Student: How does a binder grip a site made mostly of small or greasy side chains, with few charges to pair up? The target is a Mycobacteriales protein of the glyoxalase/bleomycin resistance protein/dioxygenase superfamily.

Target sequence: MKAEDLFHMGIVSDDPSATREQLTALLGYEWGPAIGGPTAVTLPSGEVTLEFGCSYSVSVPRLEVVAAIPGTLWEPVAGSGIHHLGYWSDDIGADTAELVRGGYVVEATRSAGGLPFFAFLRGDNGIRMELVTRAAEPMMQPCWAAQS

Starting binder, a 70-residue minibinder: SKKREKAKEKLIRKIREYLEIFKALNSSFFPNFSEEQKKAARKYALEQLKEEFKDDFSEEEIEKIFKKLQ

Computed backbone of the complex, before any changes:
């Protein structure tokens, strides 16, 4: 995993549509389609199904706006307002192990088709990273395509 | 050679990984992607494979293996 694998910054919002509208009005961000739905994730406490809702910007550097899920790691962040840094990974298992050796703790994982899809990790310095399998990158292209 | 055989095994494994992820995501997270979007995703994946394996195989060899595993 390398610095150039950073492909998005995540924002978690209690009002995602208002957040997107503000970023559009102030900075000219364009947004892809709303995506998500019931998703099984593995937390330290066990497996849970959460209702995800998110949108990626068409504009780069890419943002992701995620609807808050109270009581989970997906809550708005005080201060900077940035919830996570999203990186492509060619081997989520290996990259997770390396981050854990660096003092990061796994907060959540998801599999798709029996393969690792994402992992969320947080360090003692407060940095939260999302690793996403590069195998999903081709299928994710419509997430940041301009809506017609 | 043993190096080239190992690279081919890696290429086949990566193609199968793309296909499993496409199937899972198309059915559960992106159920309404058009056939044009799915075709574009496959083309994108092929281009990534060509770049990753350019020192091991020609583009034509990569395309042949990719199509065979579809």
């Amino acid at each position: 995993m390398k610095a150039e694998d950073l492909f998005h910054m995540g924002i978690v919002s209690d009002d995602p549509s208002a957040t997107r509208e503000q970023l559009t009005a102030l900075l000219g961000y364009e947004w892809g389609p709303a995506i998500g739905g019931p998703t099984a994730v593995t937390l330290p406490s066990g497996e849970v199904t959460l209702e995800f809702g998110c949108s990626y910007s068409v504009s780069v550097p890419r943002l992701e706006v995620v609807a808050a899920i109270p009581g989970t790691l997906w809550e708005p962040v005080a201060g900077s307002g940035i919830h996570h840094l999203g990186y492509w990974s060619d081997d989520i298992g290996a990259d997770t192990a390396e981050l854990v050796r660096g003092g990061y703790v796994v907060e959540a994982t998801r599999s798709a088709g029996g393969l690792p899809f994402f992992a969320f990790l947080r360090g003692d310095n407060g940095i939260r990273m999302e690793l996403v399998t590069r195998a999903a990158e081709p299928m994710m292209q419509p997430c940041w395509a301009a809506q017609s | 050679s043993k190096k080239r055989e190992k690279a081919k095994e890696k290429l086949i494994r990566k193609i199968r990984e793309y296909l499993e992820i496409f199937k899972a995501l198309n059915s559960s997270f992106f159920p309404n992607f058009s056939e044009e979007q799915k075709k574009a995703a496959r083309k994108y994946a092929l281009e990534q494979l060509k770049e990753e394996f350019k020192d091991d195989f020609s583009e034509e060899e990569i395309e042949k293996i990719f199509k065979k595993l579809q």

Tutor: It starts with two helices and their connecting loop laid across the target's strands and a helical stretch around target M139. All structures and binding outcomes here are computed, with nothing measured in a lab. Each variant changes the binder and is compared with the working design, the best so far.

Student: Is E20K, in the first helix, harmful or helpful?

Tutor: Helpful, by prediction, so we keep it. Glutamate only grazes target G113 and L115, whereas lysine rests against L115, probably using its longer hydrocarbon stem.

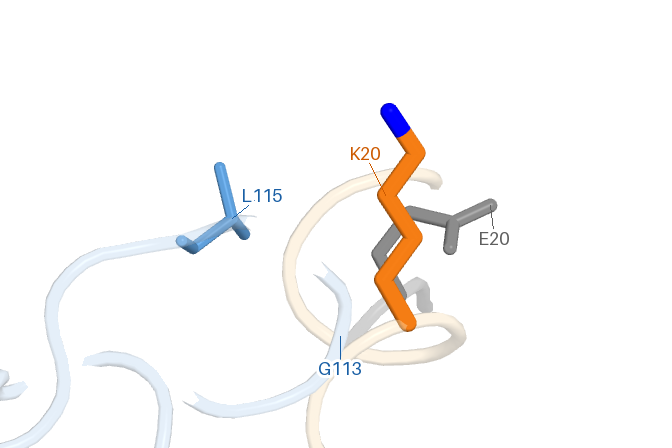
E20K near target G113 and L115, with the old side chain gray, the new one orange and target residues blue. These views use one predicted model apiece and draw its polar contacts as dashes; the text counts only contacts that most of the models share.

Student: If we make A41S and A45V in the second helix, do we lose affinity?

Tutor: Yes, predicted affinity falls. Serine trades contact with target M139 for a hydrogen bond to the P138 backbone, while valine still touches P138. Both suit helices less than alanine does, so either could be responsible.

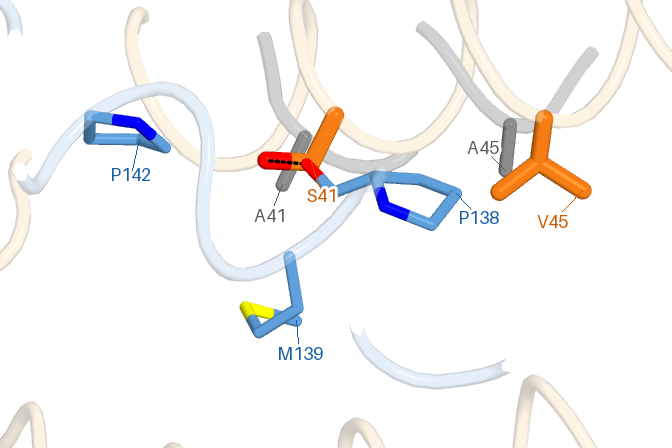
A41S and A45V with target P138, M139 and P142.

Student: With N26V in the first helix and F33W in the loop, is the binder stronger or weaker?

Tutor: Weaker, in the model. Position 26 lets go of target M139, and tryptophan keeps target P142 and C143 but loses I35.

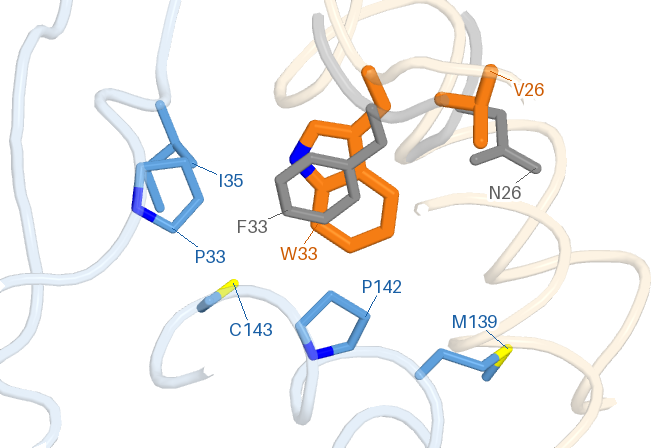
N26V and F33W with target I35, M139, P142 and C143.

Student: Do I21E and A41W harm or help the complex?

Tutor: They are predicted to harm it greatly, leaving no reliable placement. Binder I21 had nestled among target A112, L115, A135 and A136, an unlikely home for a charge. Tryptophan may also crowd target M139.

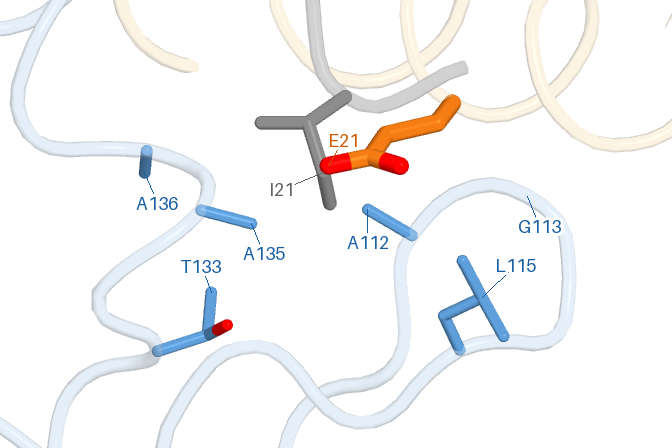
I21E with target A112, L115, A135 and A136.

Student: Does A24D, in the first helix, cost affinity?

Tutor: No, predicted affinity is about the same, and alanine stays. Aspartate retains target A112, adding a salt bridge to R110 and a hydrogen bond to the G113 backbone. Shedding its water may cancel those gains.

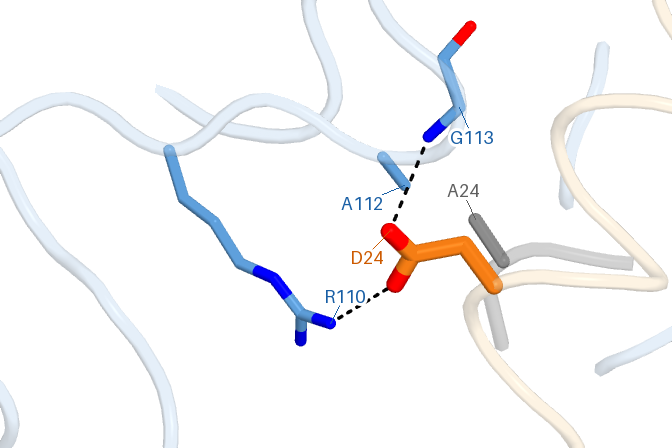
A24D with target R110, A112 and G113.

Student: Would N32Y in the loop and Y44H in the second helix give a stronger or weaker binder?

Tutor: A weaker one is predicted. Position 32 goes from brushing target A34 to having no lasting partner. Histidine keeps target P138 and Q141 with a smaller ring, while binder F30 slips off target M139 and M140.

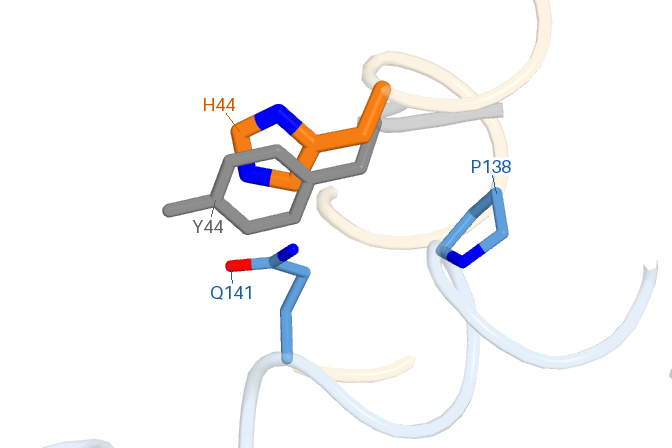
Y44H with target P138 and Q141.

Student: Are F29Q in the loop and Q48A in the second helix harmful or helpful?

Tutor: Helpful in the model, and both carry forward. The binder shifts: position 29 leaves target I35 and G36 and hydrogen-bonds with R110 and G113, while binder I21 gains target F117 and M139. Position 48 loses only a faint touch on target E137. The reseating may be the benefit, but neither replacement is isolated.

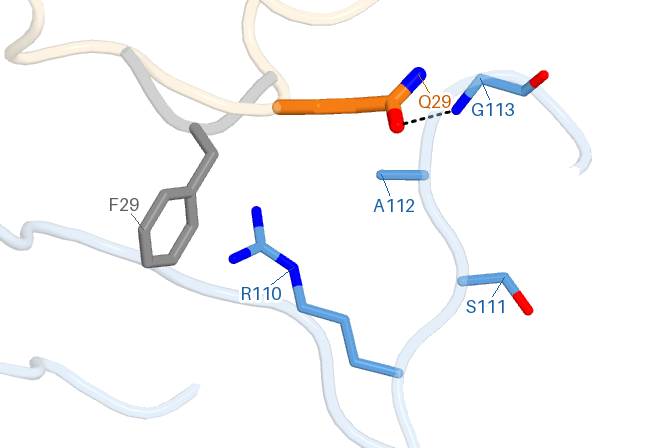
F29Q with target R110 and G113, the old binder laid onto the new pose.

Student: If we make S28G and P31R in the loop, do we lose affinity?

Tutor: No, computed affinity holds about level, so the working design stands. Glycine skims target G36 to P38, where serine had no settled contact. Arginine touches target P38 as proline did, and binder Q29 loses its bond to target R110.

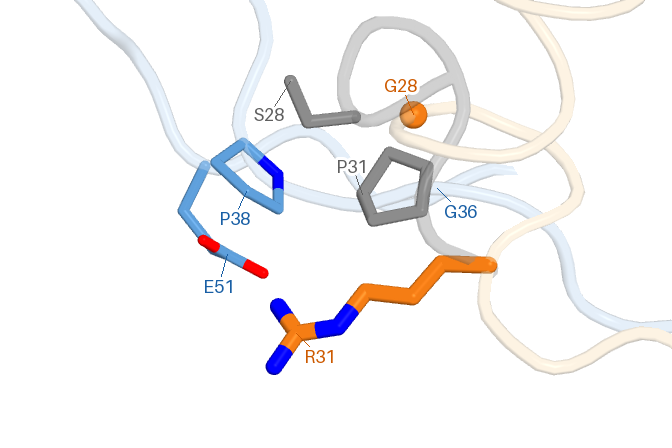
S28G and P31R with target G36, P38 and E51.

Student: Stronger or weaker with A40I and A41L?

Tutor: Far weaker by prediction, with no dependable arrangement of the complex. These second-helix alanines lie against target P142 and M139 respectively, and may leave no room for branched side chains.

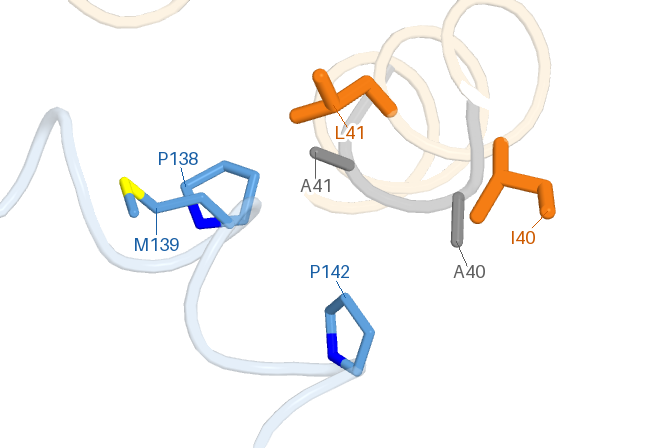
A40I and A41L with target P138, M139 and P142, the variant laid onto the earlier design's pose.

Student: Are F30E in the loop and A45D harmful or helpful?

Tutor: Harmful, the model says. The ring had touched target R110, A112, F117 and M139; glutamate offers only a salt bridge to R110, and the binder shifts. Aspartate meanwhile puts a charge against nonpolar target P138. Both plausibly cost greasy contact.

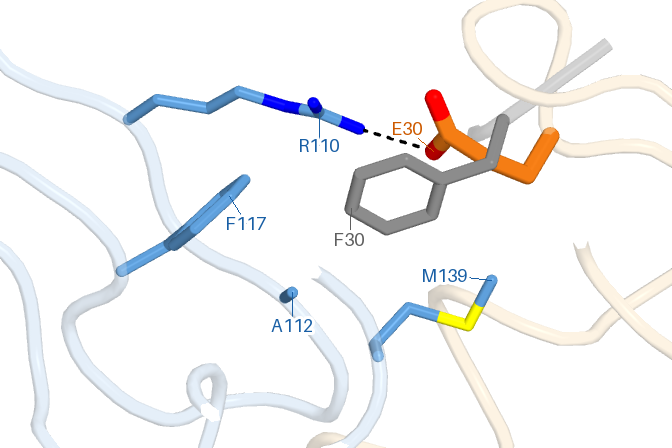
F30E with target R110, A112, F117 and M139.

Student: Do we lose affinity with E17Q and L25F in the first helix?

Tutor: Yes, it is expected to drop. Glutamine keeps target L115, and phenylalanine adds F117 to the existing M139 contact. But binder I21 loses both F117 and M139, so the ring may simply displace a useful neighbour.

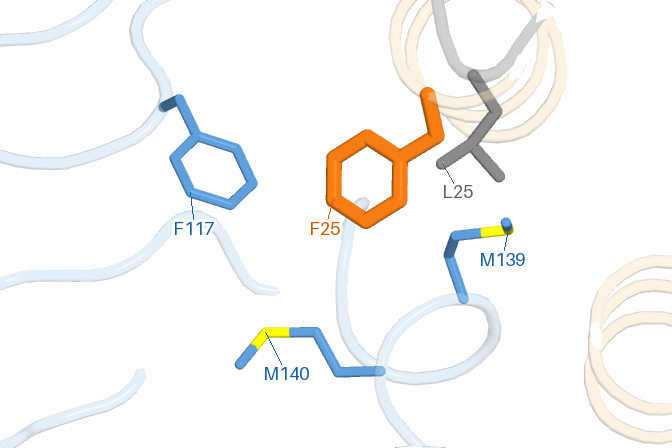
L25F with target F117, M139 and M140.

Student: Would you call the binder stronger or weaker with S28G and A45M?

Tutor: Stronger, as modelled, and both join the working design. Position 45 moves from target P138 to M139, which binder Y18 and F22 now also reach. Glycine just brushes target P38. Flexible methionine may complete a greasy cluster, though glycine could contribute.

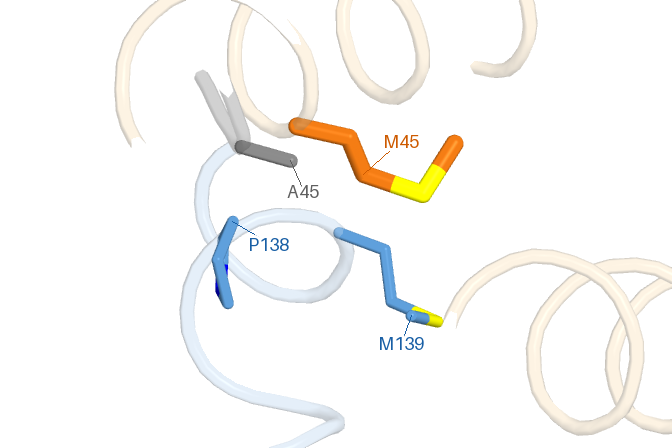
A45M with target P138 and M139.

Student: Is F33W harmful or helpful on its own?

Tutor: It is predicted to be harmful. The larger ring finds only the same target residues, P142 and C143, and binder Q37 loses target P142. The extra bulk seems to buy nothing.

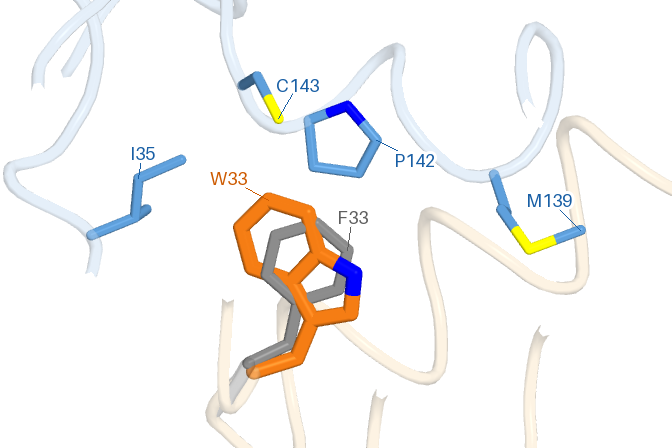
F33W with target I35, P142 and C143.

Student: If we make F30I, does affinity suffer?

Tutor: Yes, predicted affinity declines. Here phenylalanine lies along target I35 to G37, F52 and C54, with its backbone bonded to P38 and R110. Isoleucine merely grazes target C143, suggesting that greasiness without the ring's reach is insufficient.

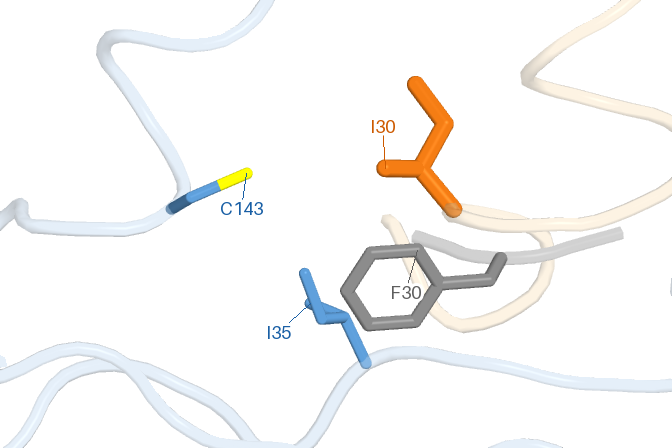
F30I with target I35 and C143, the old binder laid onto the new pose.

Student: Does Y44M make a stronger or weaker binder?

Tutor: A much weaker one, by prediction. Tyrosine spans target P138, Q141 and P142; methionine gives up P142 and picks up E137. Binder Y18 and I21 also lose target M139. A broad ring against the prolines probably steadies the whole interface.

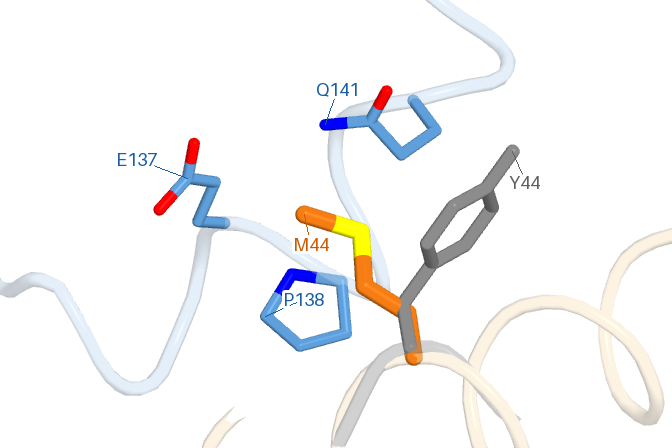
Y44M with target E137, P138 and Q141, the old binder laid onto the new pose.

Student: Are E17H and F22N, in the first helix, harmful or helpful?

Tutor: Very harmful in the model. Histidine keeps target L115 but loses A135, and asparagine abandons target M139. Stripping a ring from that cluster is a plausible cause, though histidine may share the blame.

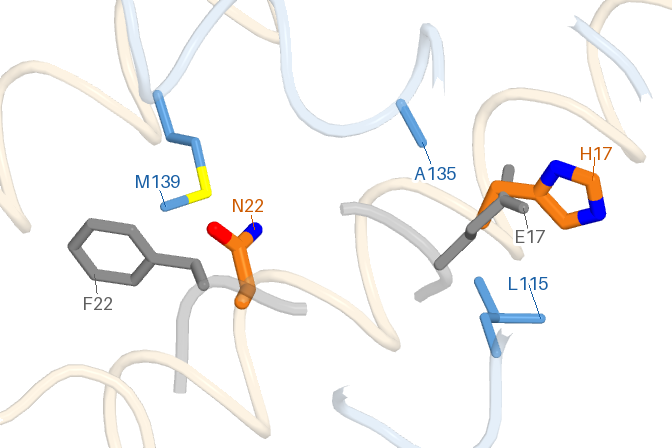
E17H and F22N with target L115, A135 and M139.

Student: Do we lose affinity with P31R alone?

Tutor: No, we gain predicted affinity, and arginine stays. Proline touched target I35; arginine lies against P38 and forms a salt bridge with E51. Binder Q29 also hydrogen-bonds to target G36 and R110. The earlier neutral variant with this arginine lacked both M45 and the bridge, so its value apparently depends on how the loop sits.

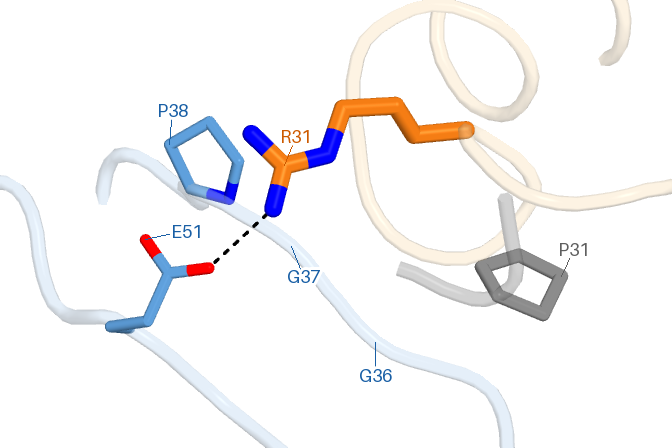
P31R with target G36, P38 and E51, the old binder laid onto the new pose.

Student: Stronger or weaker with G28L and Q29I in the loop?

Tutor: Far weaker, as computed. Leucine, unlike glycine, reaches target R110 and F117, and takes over the G36 backbone bond. Isoleucine loses glutamine's bond to target R110 and settles on I35, M140 and C143, the last two vacated by binder F30. The new greasy contacts seem to come at the expense of the loop's arrangement.

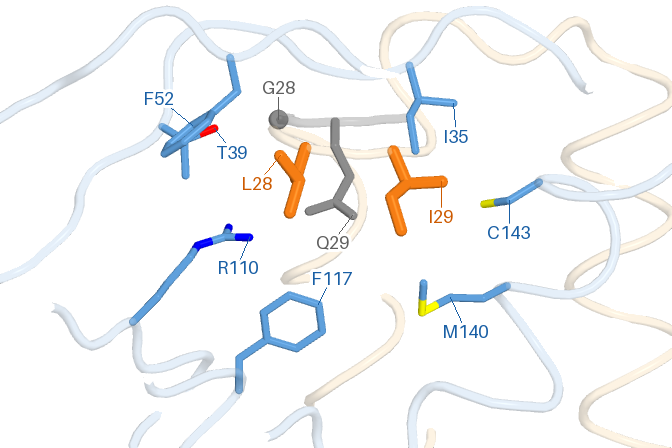
G28L and Q29I with target I35, R110, F117, M140 and C143.

Student: Which design is best overall?

Tutor: The one carrying E20K, S28G, F29Q, P31R, A45M and Q48A. Its predicted binding is far better than the start's, and its interface is modelled with confidence.

Final binder: SKKREKAKEKLIRKIREYLKIFKALNSGQFRNFSEEQKKAARKYMLEALKEEFKDDFSEEEIEKIFKKLQ

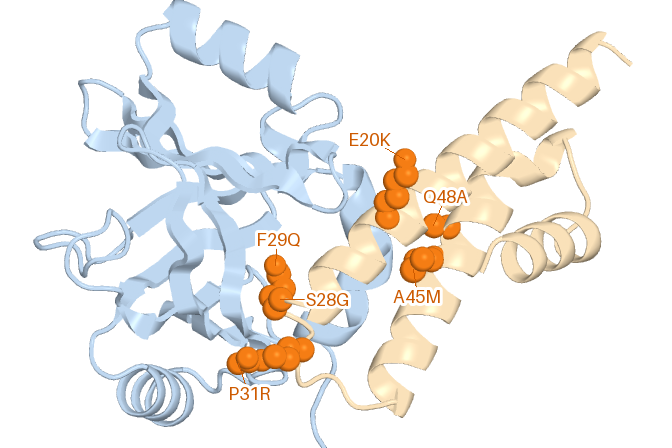
The final complex, with the target pale blue, the binder pale orange and side chains that differ from the start as orange spheres.

Student: So what does this target want from a binder?

Tutor: The predictions favor a nonpolar cluster around target M139, built from binder Y18, I21, F22, L25, F30, A41 and M45, with I21 also covering target L115 and F117. They favor tyrosine at binder 44 against the target's prolines, and phenylalanine at 30 and 33. In the loop, they favor glycine at 28, glutamine at 29 for target G36 and R110, and arginine at 31 for target E51.

They disfavor swapping out those rings and, judging from paired replacements, bulk at binder 40 and 41, acids at 21, 30 and 45, and greasy side chains at 28 and 29. A new salt bridge alone guarantees no predicted gain.